Client: The target is ejaculatory bulb-specific protein 3-like, from Tenthredinoidea: MKWYSASILIALIAAVVADQKTYTDKWDNLDVTPIFRNSRLFLNYKECILGKRVTGCPQEAVELKRVIPEALSTRCAKCSDKQKDKMKDILEKICAEQPESFKEFLDRFDPTGEHRVAYEDKFGKLKGNC

The starting antibody Fv, numbered sequentially along each chain, is: VH: QVQLLESGAELARPGASVKLSCKASGYSFRSYFMQWVRQRPGQGLEWIGAIVLLRGTKRYSQKFKGKATLTADTSSSTASMQLSSLASEDSAVYYCARGLGHLDYWGQGTSVTVSS VL: DIQMTQSPSSLSASLGGKVTITCKANQDINENVAWYQHKPGKGPRLLIYYTYFLQSGISSRFSGSGSGRDYSFSISNLEPEDAATYYCLQYYSKHSTFGGGTKLEIK

Predicted complex (target, then binder):
């Protein structure tokens, strides 16, 4: 139960522009438990999403990195309701279980904290140690 | 749609103060930063500072600390910047802009002229 | 404060051509760069954010790239309305910083 951290990262960024203003549902049902149970696999995803590694990256991590800024700047306007719910659950789990990794993602994508303010006003405060 | 409507042009004497306003519409005003930028004649853009009401956050460029004071009023969806102790170098066009990290929507600008 | 060195300060180019403008930060800024177009008498317009994302409604003739400290912005197939001053902005720090600007003239 506390190892769902990479699922949020994947769910935040399954990117193909849909004409109906939703991101692809390709990974909506992805079980990410194995990723969090394997520290080397988790680190590979994290480094790829952060852009610290550009080779050997899974397609979902590459796509995730590419769409995070749009999702943040639009307050997830292209996210389905399922993706919004999954995003909040997973973000809260990362805050609680991987706070140093959460800080690294914030430094990369929301270094001023402005997107977090806009997110929490729309979707409610994130629970956890972040 | 997102709109930022700035107050009209200001003419002031040296040493005076002026208050510029920016009325926002089309979005959740309290959850975004309102940022302020100026451009002096013949010069580039200068970032002044930012404010959001939800967190009470105010940020100022070091150059503008003591010069600019940012406030905002949720009930009227209006952000304001007071410029004090005006001098000729404060003559510029002043912009408000909505921020989520970057500045995505801008007002039309307010001209401030400080004449001796 | 983070310094943004933008170059060139001005350039001229022909219709249908391509131009590239650069900004260099004095530290890594993790791709937190935006590009703006500014015409006299109007407010600036956001073109590109987070280095390479087009703002909604902006032509794909505009593009951006870069990483670390070094960032580039390009306009392809130049049109007369592209005559303007262009600015980069870093928004990695809580104290945003503009580059010095590039004035583009179309011949």
């Amino acid at each position: 139960m506390k190892w769902y951290s990479a699922s949020i990262l994947i769910a935040l960024i399954a990117a193909v522009v849909a004409d109906q203003k939703t991101y692809t549902d390709k990974w909506d049902n992805l079980d990410v438990t194995p990723i969090f149970r394997n520290s080397r696999l988790f680190l590979n995803y994290k480094e790829c999403i952060l852009g610290k590694r550009v080779t050997g990256c899974p397609q979902e991590a590459v796509e995730l990195k590419r769409v995070i800024p749009e999702a943040l700047s639009t307050r997830c306007a292209k996210c389905s309701d399922k993706q919004k719910d999954k995003m909040k659950d997973i973000l809260e789990k990362i805050c609680a279980e991987q706070p140093e990794s959460f800080k690294e993602f914030l430094d990369r994508f929301d270094p001023t904290g402005e997107h977090r303010v806009a997110y929490e006003d729309k979707f409610g405060k994130l629970k956890g140690n972040c | 749609q997102v709109q930022l409507l700035e107050s009209g042009a200001e003419l002031a004497r040296p040493g005076a103060s002026v208050k510029l306003s920016c009325k926002a519409s089309g979005y959740s005003f309290r959850s975004y930063f309102m940022q302020w930028v100026r451009q002096r004649p013949g010069q580039g853009l200068e970032w002044i500072g930012a404010i959001v009401l939800l967190r009470g956050t105010k940020r100022y460029s070091q150059k503008f600390k003591g010069k600019a004071t940012l406030t905002a009023d949720t009930s009227s969806s209006t952000a304001s910047m007071q410029l004090s102790s005006l001098a000729s170098e404060d003559s510029a066009v002043y912009y408000c802009a909505r921020g989520l990290g970057h500045l995505d929507y801008w007002g039309q600008g307010t001209s401030v002229t400080v004449s001796s | 404060d983070i310094q943004m060195t933008q170059s060139p300060s001005s350039l001229s180019a022909s219709l249908g051509g391509k131009v590239t403008i650069t900004c260099k930060a004095n530290q890594d800024i993790n791709e937190n760069v935006a590009w703006y177009q500014h015409k006299p008498g109007k407010g600036p317009r956001l073109l590109i954010y987070y280095t390479y994302f087009l703002q909604s409604g902006i032509s794909s003739r505009f593009s951006g790239s870069g990483s670390g400290r070094d960032y580039s912005f390009s306009i392809s197939n130049l049109e007369p309305e592209d005559a303007a001053t262009y600015y980069c902005l870093q928004y990695y720090s809580k104290h945003s910083t503009f580059g010095g600007g590039t004035k583009l003239e179309i011949k």

Consultant: Every structure and outcome here is predicted, and none is measured.

Client: What's the binding outcome of heavy-chain Y to P at position 32 with light-chain K to L at position 94?

Consultant: A large predicted reduction. Y32, in CDR-H1, hydrogen-bonds to and rests against the target's R75, while K94, in CDR-L3, touches its T112. The variant has no reliable pose. Proline may distort the loop, but neither substitution is tested alone.

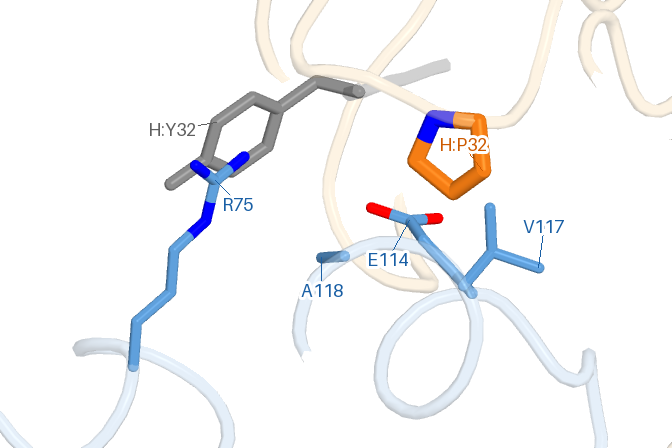
Heavy-chain Y32P near R75 and E114, with the old side chain gray, the new one orange and target residues blue. Here and below, any dashes link polar atoms that lie close in one sampled model; the text counts only contacts that most of the models share.

Client: Does light-chain Y to L at position 92 outperform the incumbent?

Consultant: No, it is predicted to underperform badly. This CDR-L3 tyrosine lies against the target's D107 and P111 and hydrogen-bonds to D107. Leucine has neither ring nor hydroxyl, which may be why no convincing complex emerges.

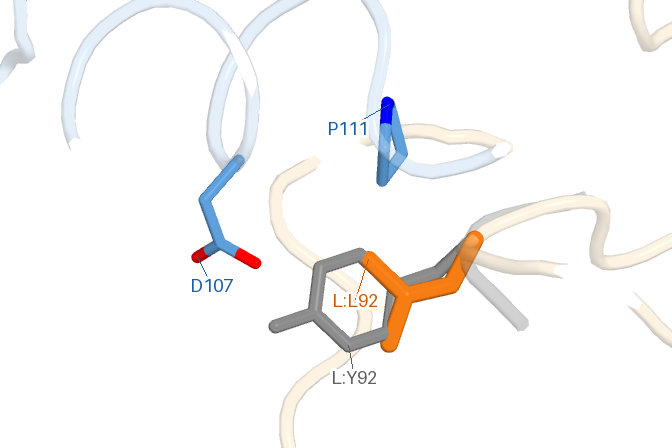
Light-chain Y92L, overlaid on the earlier pose, with the target's D107 and P111.

Client: With light-chain E to Q at position 31, is binding tightened or loosened?

Consultant: Greatly loosened in the model, with the pose left uncertain. E31, in CDR-L1, forms a salt bridge with the target's R108. Glutamine is similar in size but neutral, so the charge probably matters.

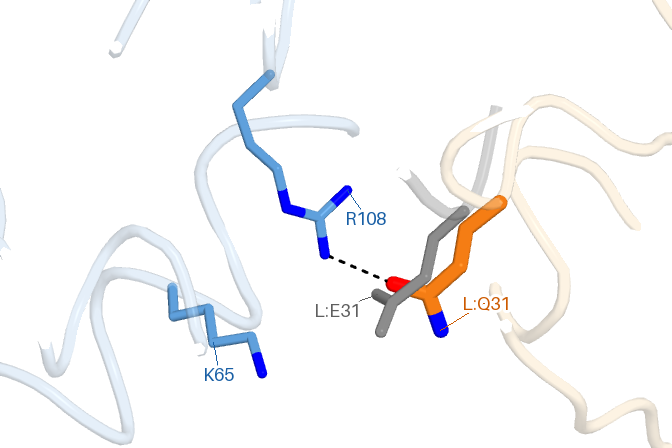
Light-chain E31Q with the target's K65 and R108.

Client: What comes of heavy-chain G to H at position 101?

Consultant: A steep drop in predicted binding, and no dependable pose. The backbone of this CDR-H3 glycine hydrogen-bonds to the target's E114. Such a close approach may leave no room for a side chain.

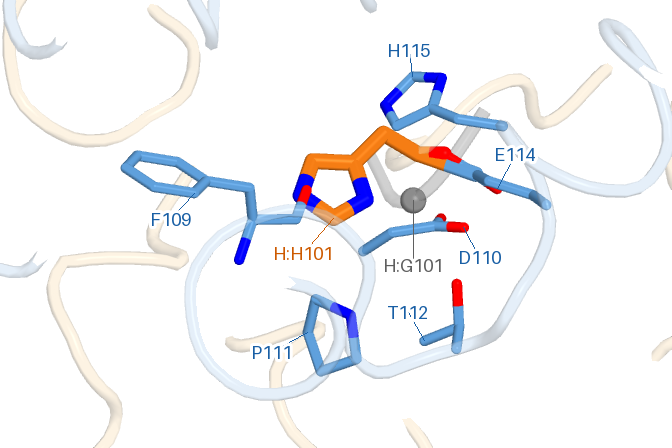
Heavy-chain G101H with the target's P111, E114 and H115.

Client: Does light-chain N to H at position 32 beat the incumbent?

Consultant: Yes, it is predicted to bind better and becomes the incumbent. N32, in CDR-L1, touches the target's P111 and hydrogen-bonds to its R108 backbone. Histidine gives up that bond and settles against both F109 and P111, where a flat ring plausibly fits better. The gain comes even though light-chain N30 loses its bond to D107 and light-chain Y49 leaves P69 and E70.

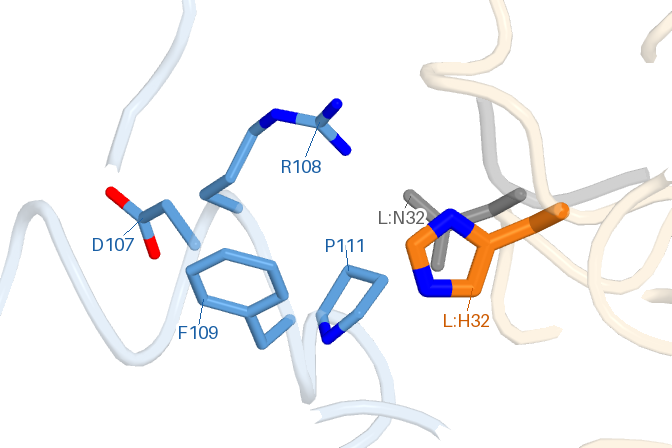
Light-chain N32H with the target's R108, F109 and P111.

Client: Do heavy-chain S to R at position 28 and L to Y at position 100, plus light-chain Y to L at position 50, tighten or loosen binding?

Consultant: They loosen it sharply, by the prediction. S28 has no stable contact, but L100, in CDR-H3, nestles among the target's S73, R75, E114 and H115. Y50, in CDR-L2, touches its P69 and hydrogen-bonds to R108. Crowding at 100 or the missing hydroxyl at 50 could be responsible, though no trustworthy pose remains to show it.

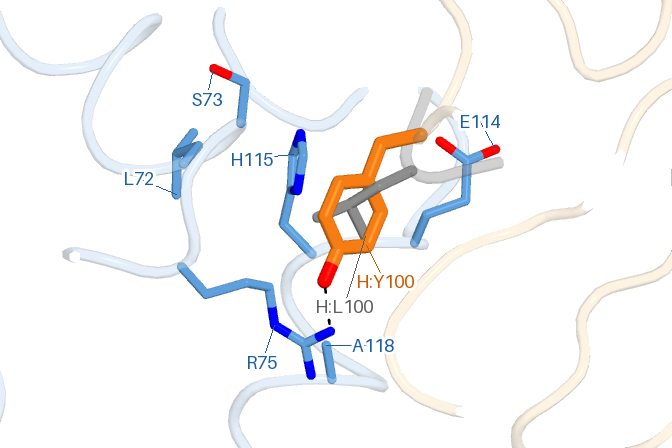
Heavy-chain L100Y with the target's S73, R75, E114 and H115.

Client: What's the outcome of heavy-chain R to K at position 55 and L to F at position 103, with light-chain V to I at position 33?

Consultant: A predicted improvement, so all three carry forward. K55, in CDR-H2, keeps arginine's contact with the target's V117 but sits near its like-charged K125. Positions 103 and 33 make no lasting target contact before or after, and light-chain N30 stops packing against R108. These contacts don't explain the gain.

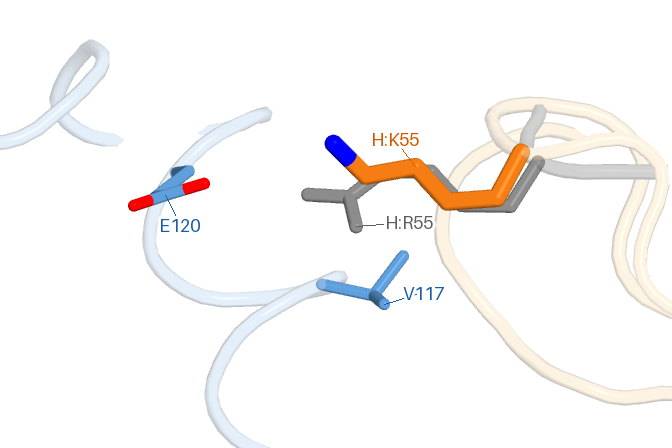
Heavy-chain R55K with the target's V117 and E120.

Client: Does heavy-chain L to R at position 54, with light-chain E to D at position 31 and H to K at position 32, outperform the incumbent?

Consultant: No, its computed binding is far weaker. R54 retains leucine's contacts with the target's V117 and D121 and adds a salt bridge to D121. K32 keeps P111 but trades packing against F109 for a bond to its backbone. The shorter D31 only grazes R108, losing that salt bridge, and heavy-chain L100 loses its backbone bond to H115. The step with Q31 makes the lost bridge a suspect, without proving it.

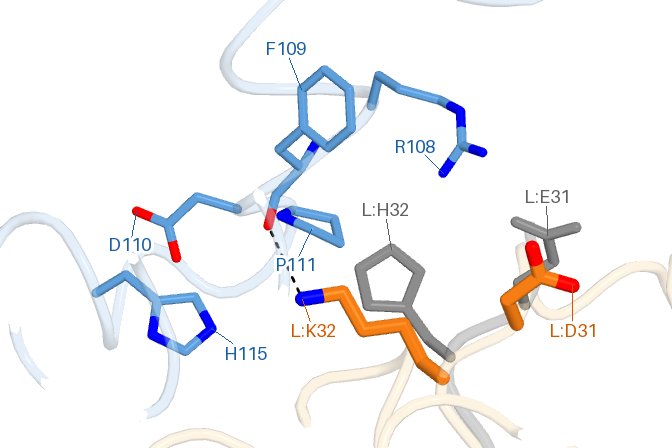
Light-chain H32K and E31D with the target's R108, F109 and P111.

Client: With heavy-chain G to F at position 101 and light-chain H to Y at position 32, is binding tighter or looser?

Consultant: Much looser, the model suggests, with no credible pose. The substitutions replace the glycine bonded to the target's E114 and the histidine against its F109 and P111. Bulk at 101 again seems a likely cause, so tyrosine at 32 can't be judged separately.

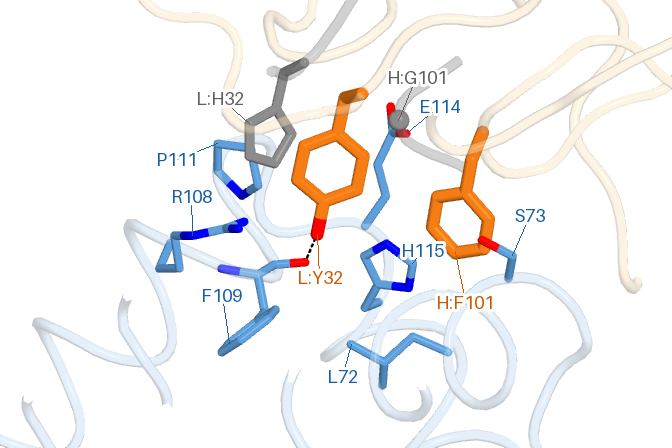
Light-chain H32Y and heavy-chain G101F with the target's F109, P111 and E114.

Client: What does heavy-chain Y to A at position 32 do?

Consultant: It brings no meaningful predicted shift, so the incumbent stays. Alanine loses both the bond and the packing with the target's R75. Heavy-chain R98 now lies near that like charge, and heavy-chain L100 loses packing against S73 and H115. The tyrosine seems dispensable here, so the earlier loss more likely reflects proline itself or the light-chain substitution at 94.

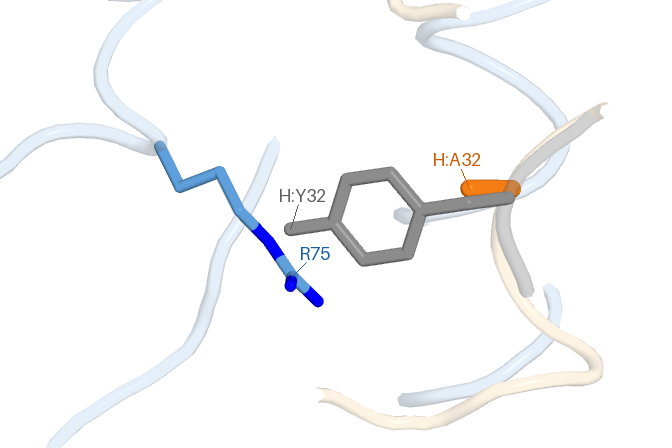
Heavy-chain Y32A with the target's R75.

Client: Do heavy-chain L to Y at position 100 and G to S at position 101, with light-chain Y to E at position 49, beat the incumbent?

Consultant: No, they fall far behind in predicted binding. In the incumbent, L100 touches the target's S73 and H115, G101 bonds to E114, and the framework residue Y49 also rests on S73. The variant finds no clear pose. CDR-H3 may be tightly confined, but the cause isn't isolated.

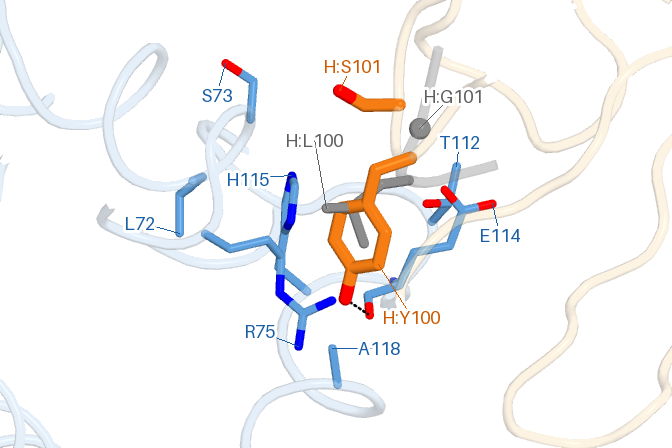
Heavy-chain L100Y and G101S with the target's S73, E114 and H115.

Client: Is binding tightened or loosened by heavy-chain L to G at position 54 with light-chain N to L at position 30?

Consultant: Tightened, by the look of the prediction, making this the incumbent. L30, in CDR-L1, keeps the backbone bond to the target's R108 and adds packing, plausibly along arginine's hydrocarbon stem. G54 gives up V117 and D121, while heavy-chain S31 leaves D121 and K55 leaves V117. In exchange, heavy-chain F33 gains V117, and L100 gains R75 and E114. Neither substitution can take sole credit.

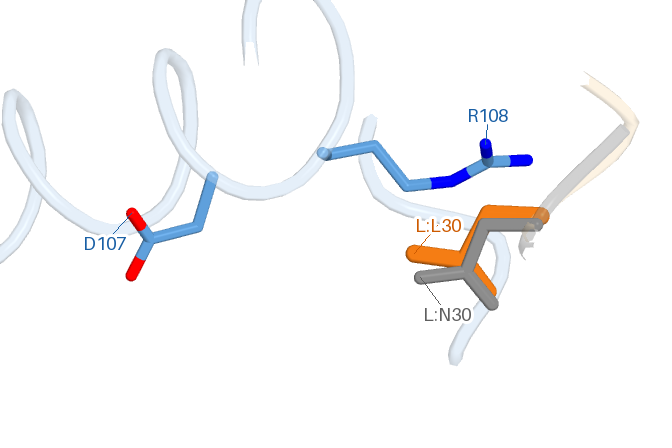
Light-chain N30L with the target's D107 and R108.

Client: What's the outcome of heavy-chain T to I at position 57 and H to V at position 102?

Consultant: No real predicted change, so neither is kept. I57, in CDR-H2, brushes the target's V117 where threonine had no stable contact, and V102 loses histidine's faint touch on S73. Heavy-chain R30 and S31 gain contacts with D121, and V52 with V117, but L100 loses E114. These shifts may cancel out.

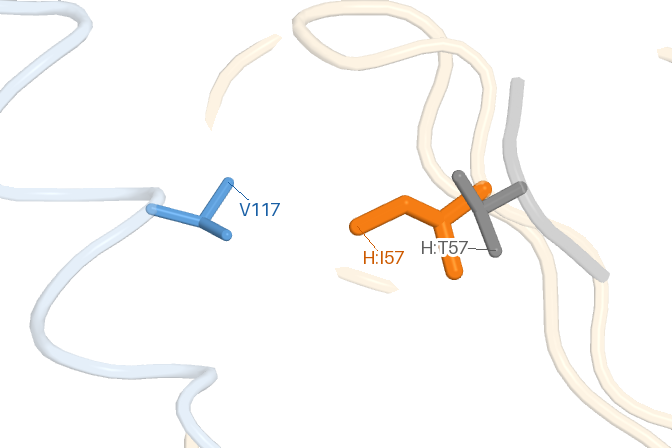
Heavy-chain T57I with the target's V117.

Client: Do heavy-chain V to Y at position 52 and T to I at position 57, with light-chain H to S at position 95, outperform the incumbent?

Consultant: No, predicted performance is on par, and the incumbent stands. V52 only skims the target's V117, whereas Y52 covers V117, A118 and D121 and hydrogen-bonds to D121. I57 also reaches V117, but heavy-chain F33 loses it, so the new contacts may just replace an old one. Position 95 has no lasting contact either way.

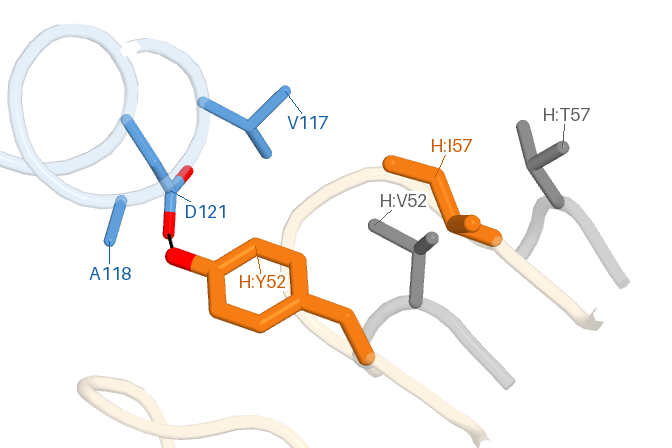
Heavy-chain V52Y and T57I with the target's V117, A118 and D121.

Client: Which design is best overall?

Consultant: The one with heavy-chain L54G, R55K and L103F and light-chain N30L, N32H and V33I. It has a confidently modelled interface and is predicted to bind far better than the start: VH: QVQLLESGAELARPGASVKLSCKASGYSFRSYFMQWVRQRPGQGLEWIGAIVLGKGTKRYSQKFKGKATLTADTSSSTASMQLSSLASEDSAVYYCARGLGHFDYWGQGTSVTVSS VL: DIQMTQSPSSLSASLGGKVTITCKANQDILEHIAWYQHKPGKGPRLLIYYTYFLQSGISSRFSGSGSGRDYSFSISNLEPEDAATYYCLQYYSKHSTFGGGTKLEIK

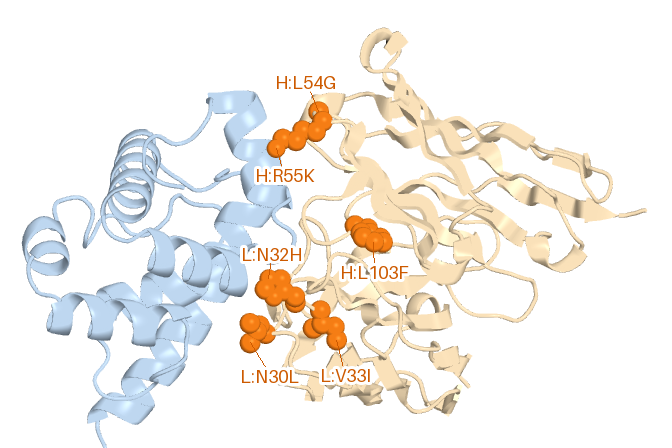
The final complex, with the target pale blue, the binder pale orange and the substituted side chains as orange spheres.

Client: What does this target want from a binder?

Consultant: The predictions favor a light chain built around the target's R108, F109 and P111: glutamate at 31 for the salt bridge, histidine's compact ring at 32 and tyrosine at 92. Less certainly, they favor leucine at 30 and tyrosine at 50, both contacting R108.

On the heavy chain, they favor glycine at 101 against the target's E114 and probably leucine at 100 beside H115. Heavy-chain R59 and R30, never varied, supply salt bridges to E114 and D121.

The substitutions to avoid are those that neutralize or shorten light-chain E31, put leucine at light-chain 92 or enlarge heavy-chain 100 or 101. Extra contacts around the target's V117 and D121 bring no clear predicted benefit.